# Side-chain replacements in an antibody Fv against adenosylcobinamide kinase

Target, adenosylcobinamide kinase: MIYLITGGERSGKSSYAENLAKQLAENPMHVATARTWDDDFQNRINRHQKDRDQRWTNIEKEKHLSEIDFSGKVAIIDCVTLWLTNFFIDTKNDVPLSLEQAKAEINAIAKQQNTTIIIVTNEIGMGVHAQTHIGRKFTELQGWINQYIAQKANKVILMISGIPVTIKEE

Starting Fv: VH: EVQLVQSGAEVKKPGSSVKVSCKASGGNFLFDAISWVRQAPGQGLEWMGGITPIFGIKNYAQKFQGRVTITADESTSTAYMELSSLRSEDTAVYYCARRHAFTTLIQSWGQGTLVTVSS VL: NFMLTQPHSVSESPGKTVTISCTRSSGSIGSNYVYWYQQRPGSAPTTVIYRDDERASGVPDRFSGSIDSSSNSASLTISGLKTEDEADYYCQSHDDSMTYYVFGGGTKLTVL

Predicted starting complex, target first:
Amino acid sequence: MIYLITGGERSGKSSYAENLAKQLAENPMHVATARTWDDDFQNRINRHQKDRDQRWTNIEKEKHLSEIDFSGKVAIIDCVTLWLTNFFIDTKNDVPLSLEQAKAEINAIAKQQNTTIIIVTNEIGMGVHAQTHIGRKFTELQGWINQYIAQKANKVILMISGIPVTIKEE
Amino acid sequence: EVQLVQSGAEVKKPGSSVKVSCKASGGNFLFDAISWVRQAPGQGLEWMGGITPIFGIKNYAQKFQGRVTITADESTSTAYMELSSLRSEDTAVYYCARRHAFTTLIQSWGQGTLVTVSS
Amino acid sequence: NFMLTQPHSVSESPGKTVTISCTRSSGSIGSNYVYWYQQRPGSAPTTVIYRDDERASGVPDRFSGSIDSSSNSASLTISGLKTEDEADYYCQSHDDSMTYYVFGGGTKLTVL
Repeated sequence: MIYLITGGERSGKSSYAENLAKQLAENPMHVATARTWDDDFQNRINRHQKDRDQRWTNIEKEKHLSEIDFSGKVAIIDCVTLWLTNFFIDTKNDVPLSLEQAKAEINAIAKQQNTTIIIVTNEIGMGVHAQTHIGRKFTELQGWINQYIAQKANKVILMISGIPVTIKEE
Repeated sequence: EVQLVQSGAEVKKPGSSVKVSCKASGGNFLFDAISWVRQAPGQGLEWMGGITPIFGIKNYAQKFQGRVTITADESTSTAYMELSSLRSEDTAVYYCARRHAFTTLIQSWGQGTLVTVSS
Repeated sequence: NFMLTQPHSVSESPGKTVTISCTRSSGSIGSNYVYWYQQRPGSAPTTVIYRDDERASGVPDRFSGSIDSSSNSASLTISGLKTEDEADYYCQSHDDSMTYYVFGGGTKLTVL
């Protein structure tokens, strides 16, 4: 079971995903995809853990989501945008290679059995008009990965101003 | 570690221009947002504008619109602020600050560049 | 455009708690991120709080940020005051589109 939660910044995506996970499991998993920049990232993790119920399992995974065993779990992956920056940086802005590598990870996690995975992403192309060639490339990468995940997702939810809108349901 | 190193102090005449540089090290410059902030002697902080290098998006405070130009050179990880038609009231310390474009965390400030405008 | 209003100065004794307010003139403070900066004399500012209530690295737990939507204000609270906390403190926020940023006027904190 795969959920895709999308929307703009401050749309309520992360809160919606957390509430959904808590409704589905006593001990949900949270996967943070941001690359560690410095101690500010660790402070952010610590504050979120303080605010979350202590039943959460917190994992940091920059790129290789397939290394996580999701079997029997309800898990949030937060978020696709930060996750994609890691591929884009490492491939030196190569969109086809970044797309191939990210799709391989999505495919591998989708094959795991008895899983509930809630994926949080952004709709960058709806709110940003890139003035650079590199910015247009990253916007394309985000768009194509969002489409790929949506094709595999059982349910897709768009968050608008804290209000969820179901745009796909199977 | 994330560091910002700015160009040195400058003395300028009224009517001229100044271009201050801000070189970033550590982190990833492409996904940063760079802001420019000034502080006149004995005064508070004043936001001038900023740039998001990956998207090339530039924003300027209305007070400086038409006089300030902010640019970035990704290949050298350097942002620039150019202020034209200088006046004595433009005498200030000019700072750059970087934050992550998507998380909006402010990670570091430059050391500041004193620009003195005198006749 | 909007303004952020801070008290010009505040003072309190070591070990006590001080709260520095930051009131937004128009638009909602709860819909736009608030940042807090510390500046010691002769130095560049440093970030203490980002995104309303998240402490920057190296900032002690005794520093906290909060939002009060009813008064349209943000607060920086410093408990267990130490003499090293003596500095100028600035709040900052943005417009709804994150196009334009504004600093508060600054607050001089004195620890007596």

The heavy chain covers a largely hydrophobic, helical patch including target L82, F88, I89, I134 and F138, plus the V128–T132 loop. The light chain faces charged target residues, including R10, D40 and R44. Numbering is sequential along each chain.

All structures and binding outcomes come from computed predictions of the interface, not measurements. Each trial modifies the reference, the best design so far, and only improvements carry forward.

## The hydrophobic patch and neighboring loops

Trial 1 combines heavy-chain T to L at position 103 with light-chain E to L at 54 and M to G at 98. Predicted binding is stronger, making this the reference. Heavy-chain L103 offers target L82 a more hydrophobic partner, light-chain L54 only grazes target R47, and position 98 makes no lasting contact. Their individual contributions are unresolved.

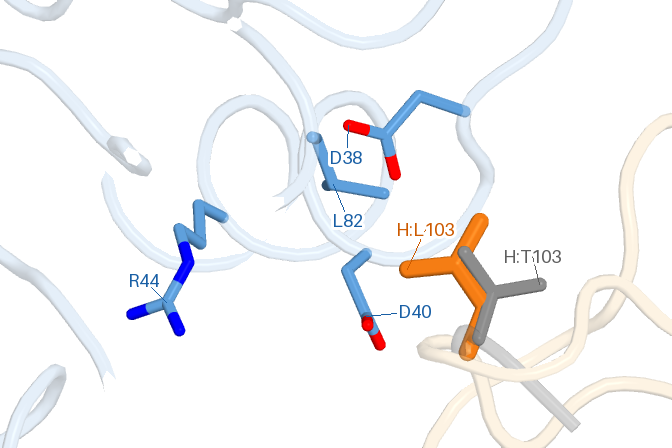
Heavy-chain T to L at 103 (old side chain gray, new orange), with target D38, D40, R44 and L82 (blue). Here and below, any dashes link polar atoms that lie close in one sampled model; the text follows the consensus of the predictions, so the two can differ.

In trial 2, heavy-chain I to T at position 54 joins light-chain S to L at 31 and Y to S at 33. Predicted affinity decreases sharply. In the reference, heavy-chain I54 touches target F138 and forms backbone hydrogen bonds with T132 and G135, while both light-chain residues contact target R10. The variant cannot be placed reliably, so its contacts are unknown.

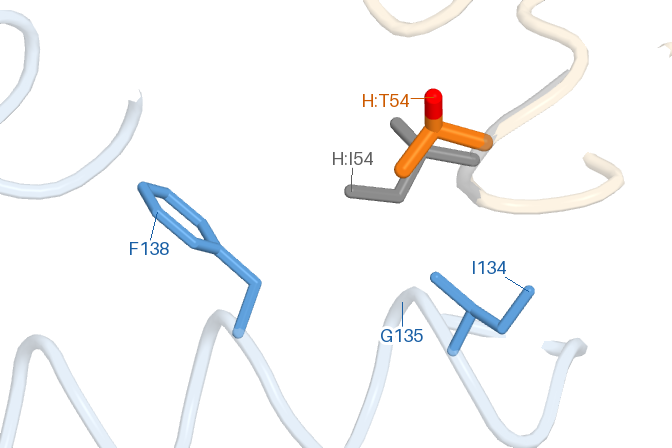
Heavy-chain I to T at 54, with target I134, G135 and F138.

Trial 3, heavy-chain P to V at position 53, is predicted to boost binding and is kept. Proline brushes target T132 and valine has no steady partner, so contacts do not explain the gain. Removing proline's backbone constraint may help the loop settle.

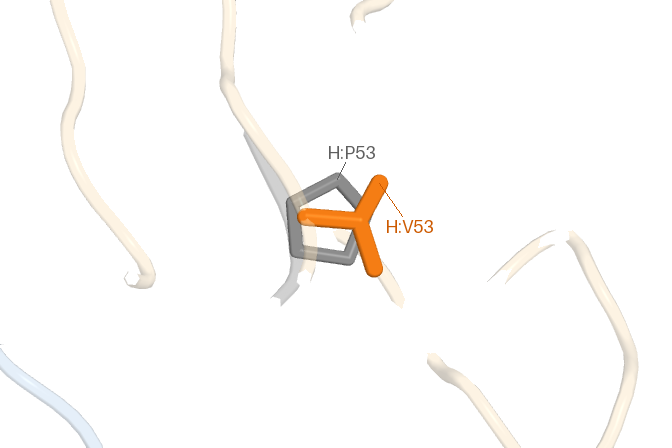
Heavy-chain P to V at 53, with no target residue near enough to draw.

Trial 4 makes heavy-chain F to L at position 55 and L to K at 103, plus light-chain G to V at 98. Predicted binding is much weaker. The smaller L55 keeps target A130 but loses V128 and G135, and K103 trades packing against target L82 for a salt bridge with D38. Position 98 stays unengaged. Lost hydrophobic packing plausibly outweighs the new charge pair.

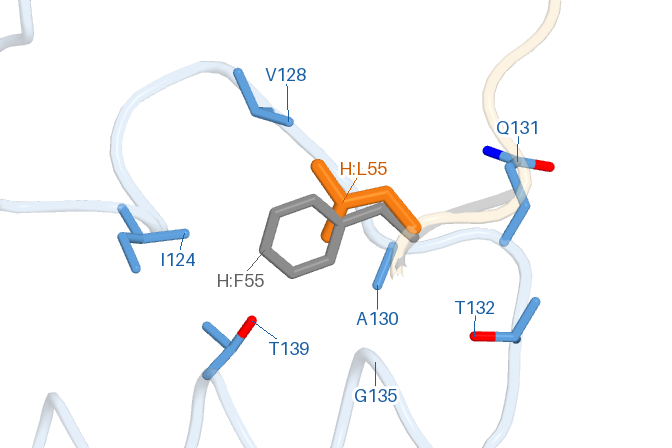
Heavy-chain F to L at 55, with target V128, A130, Q131 and G135.

Trial 5, heavy-chain I to Q at position 57, leaves predicted affinity essentially unchanged. Both side chains merely skim target H129 and Q131, suggesting a peripheral position.

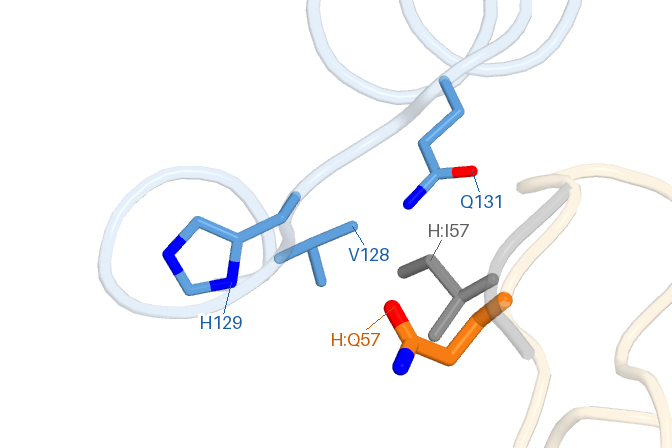
Heavy-chain I to Q at 57, with target V128, H129 and Q131.

## The W37–H48 stretch of the target

Trial 6 introduces heavy-chain T to P at position 104 and Q to R at 107, with light-chain N to S at 32. Predicted binding is about the same. R107 gains packing against target W37, while positions 104 and 32 remain without steady contacts. Light-chain S57 loses its hydrogen bonds to target D39, possibly offsetting any gain.

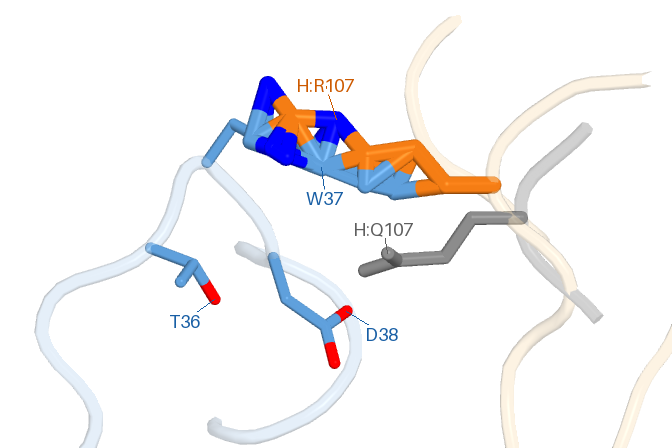
Heavy-chain Q to R at 107, with target T36, W37 and D38.

Trial 7 combines heavy-chain L to V at position 30 and Q to M at 107 with light-chain N to S at 32 and Y to E at 50. Predicted affinity increases, and this becomes the reference. Framework position 50 exchanges contacts with target D39, D40 and N43 for a salt bridge with R44. M107 rests against target W37, V30 keeps target I134 but loses F88, and S32 stays unengaged. The pose shifts, bringing heavy-chain L103 against target A34 and light-chain L54 against target H48. This trial alone cannot apportion credit.

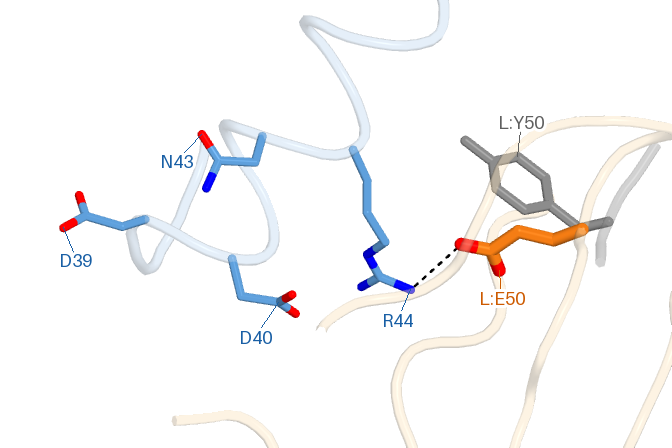
Light-chain Y to E at 50, with target D39, D40, N43 and R44.

Trial 8 makes heavy-chain V to L at position 30, G to D at 56 and H to N at 100, plus light-chain E to Y at 50. Predicted binding is weaker. L30 regains target F88, and positions 56 and 100 remain marginal. Y50 meets target I45 without the R44 salt bridge, and the pose shifts, breaking the backbone hydrogen bond between heavy-chain I54 and target G135. Either loss could contribute.

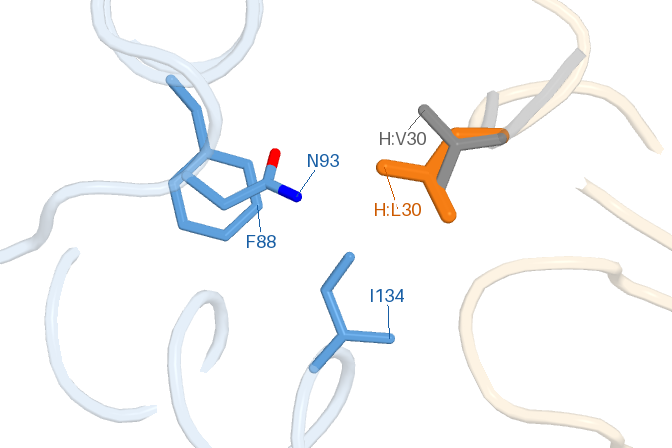
Heavy-chain V to L at 30, with target F88, N93 and I134.

In trial 9, heavy-chain G to Y at position 56 accompanies light-chain Y to F at 33, L to I at 54 and R to K at 55. Together they are predicted to diminish binding greatly. Y56 gains target T132, and F33 still grazes target R10. I54 largely withdraws from target H48, while K55 swaps packing against target R47 for a backbone hydrogen bond, with like charges still close. These changes do not clearly explain so large a drop.

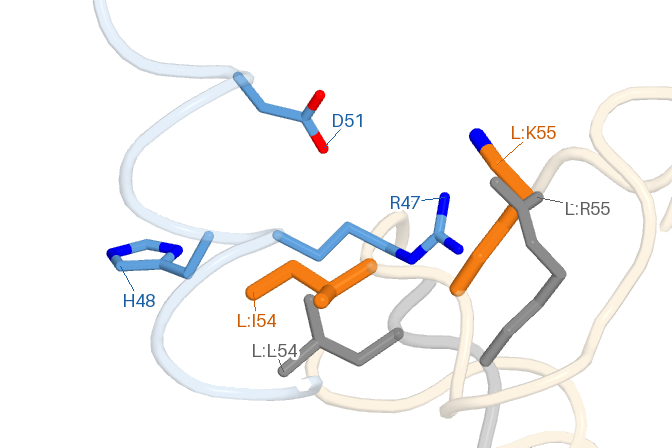
Light-chain L to I at 54 and R to K at 55, with target R47, H48 and D51.

Trial 10 pairs heavy-chain V to L at position 30 with light-chain E to Y at 50 and A to P at 56. Predicted affinity decreases. L30 again reaches target F88, but Y50 only brushes target N43 and R44, and P56 loses alanine's faint contact with R44. The missing salt bridge is a likely cause.

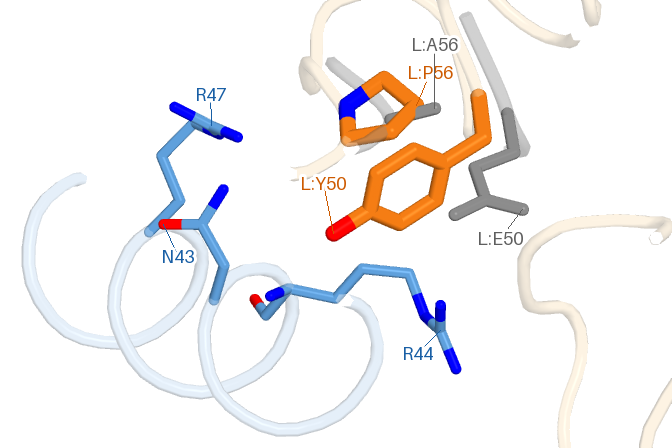
Light-chain E to Y at 50 and A to P at 56, with target N43, R44 and R47.

Trial 11 makes light-chain E to Y at position 50 alone, and predicted binding is weaker. Tyrosine lies against target R44 and hydrogen-bonds to its backbone but cannot pair with its charge. Packing against target A34 and H48 also disappears. This isolates a benefit of glutamate, probably through the salt bridge and the fit it supports.

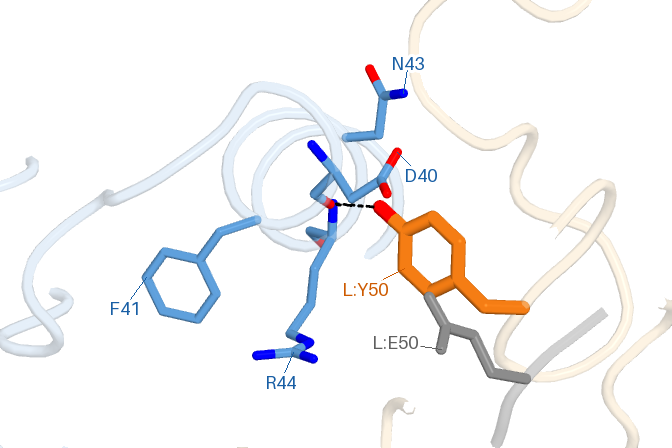
Light-chain E to Y at 50, with target D40, F41, N43 and R44.

## The heavy-chain loops and their surroundings

With trial 12, heavy-chain I to T at position 57, predicted binding holds about level. Threonine retains only a glancing contact with target H129, so isoleucine's faint contacts with target V128 and Q131 appear dispensable.

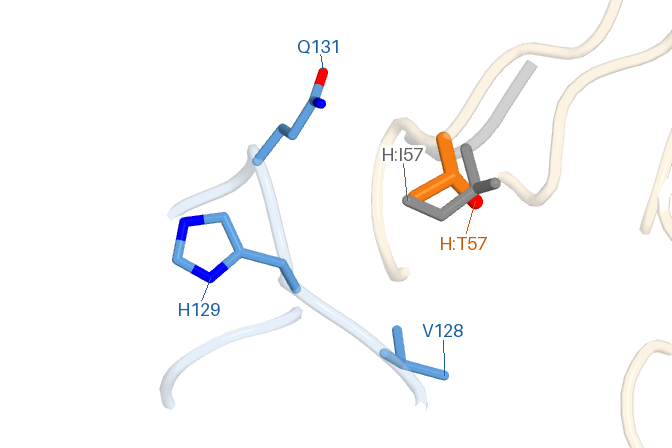
Heavy-chain I to T at 57, with target V128, H129 and Q131.

Trial 13 introduces heavy-chain N to H at position 28 and F to Y at 31, plus light-chain Y to A at 33. Predicted affinity decreases. H28 retains target I89, and A33 loses a slight contact with target R10. Y31 keeps target T85 and I89 but loses F88 and F138, suggesting that its hydroxyl suits this nonpolar patch poorly.

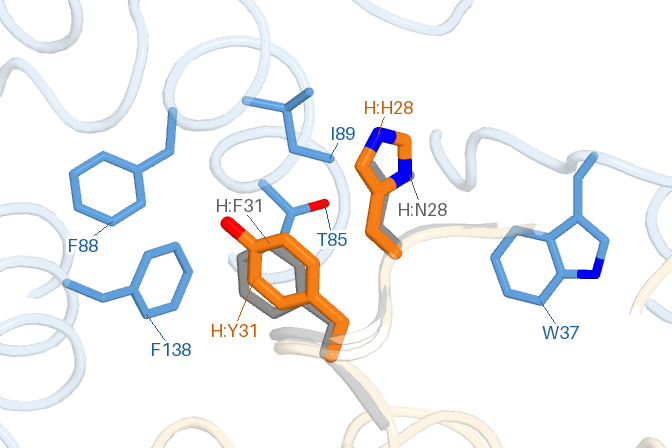
Heavy-chain F to Y at 31 and N to H at 28, with target T85, F88, I89 and F138.

Trial 14 combines heavy-chain N to S at position 28, L to W at 105 and M to R at 107 with light-chain S to G at 31. The set is predicted to diminish binding. S28 keeps target I89, and G31 no longer grazes target R10. W105 adds target R44 to its F41 contact, R107 moves from target W37 to F41, and heavy-chain L103 loses target A34. Crowding around F41 may be responsible.

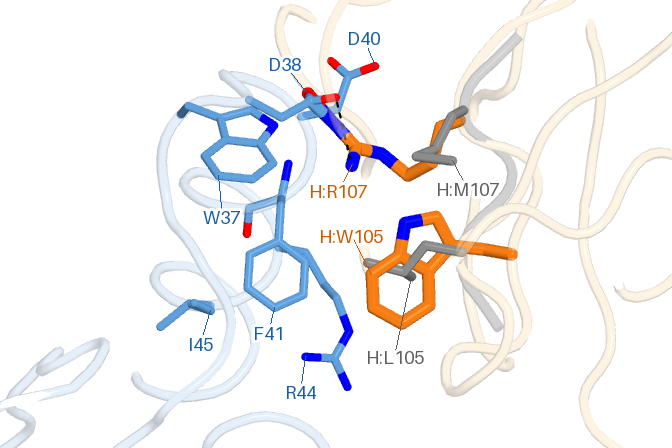
Heavy-chain L to W at 105 and M to R at 107, with target W37, F41 and R44.

Trial 15 makes heavy-chain G to L at position 27 and F to Y at 102, with light-chain L to F at 54 and R to K at 55. Predicted binding is far weaker. Position 27 still skims target W37, F54 adds target R44 and R47, and K55 behaves as in trial 9. Y102 keeps target T81 and L82 but loses T85 and F138. Burying a hydroxyl may be costly, although this replacement is not isolated.

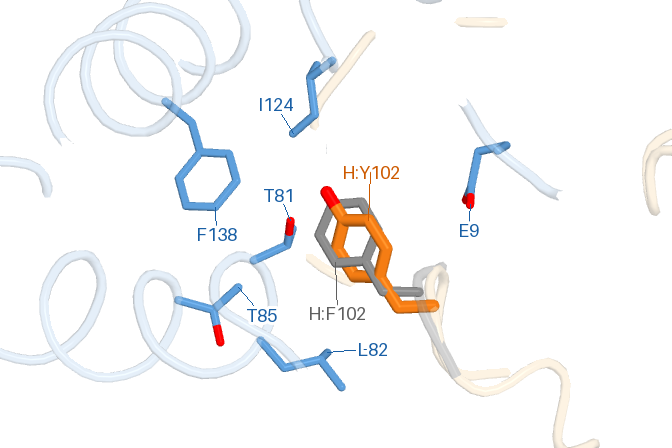
Heavy-chain F to Y at 102, with target T81, L82, T85 and F138.

## The whole interface

The best design comes from trial 7 and includes the replacements of trials 1 and 3. Its predicted binding is far stronger than that of the starting Fv, and its interface is modelled with moderate confidence.

Final Fv: VH: EVQLVQSGAEVKKPGSSVKVSCKASGGNFVFDAISWVRQAPGQGLEWMGGITVIFGIKNYAQKFQGRVTITADESTSTAYMELSSLRSEDTAVYYCARRHAFLTLIMSWGQGTLVTVSS VL: NFMLTQPHSVSESPGKTVTISCTRSSGSIGSSYVYWYQQRPGSAPTTVIERDDLRASGVPDRFSGSIDSSSNSASLTISGLKTEDEADYYCQSHDDSGTYYVFGGGTKLTVL

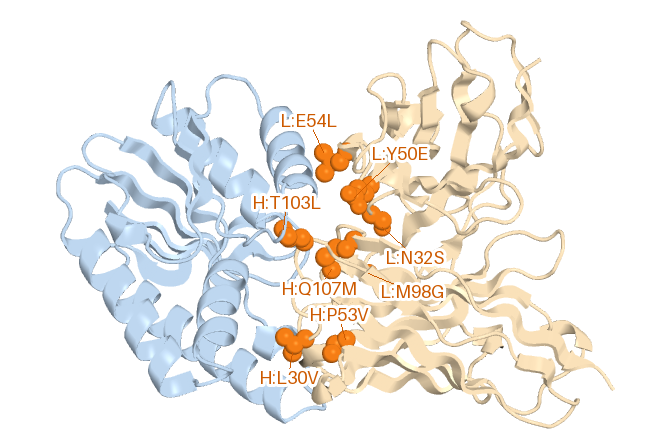
The final complex, with the target pale blue, the binder pale orange and replaced side chains as orange spheres.

The predictions favor a hydrophobic heavy-chain core: F31 and F102 against the target helices, I54 and F55 along the V128–G135 segment with backbone hydrogen bonds, and nonpolar L103, L105 and M107 around target A34, W37 and F41. Single replacements support valine over proline at heavy-chain 53, and glutamate over tyrosine at light-chain 50, opposite target R44. Heavy-chain 57 tolerates polar side chains.

The predictions disfavor losing that salt bridge. Less certainly, because these replacements come in groups, they also argue against tyrosine at heavy-chain 31 or 102, smaller residues at 54 or 55, lysine at 103, tryptophan at 105, and lysine at light-chain 55.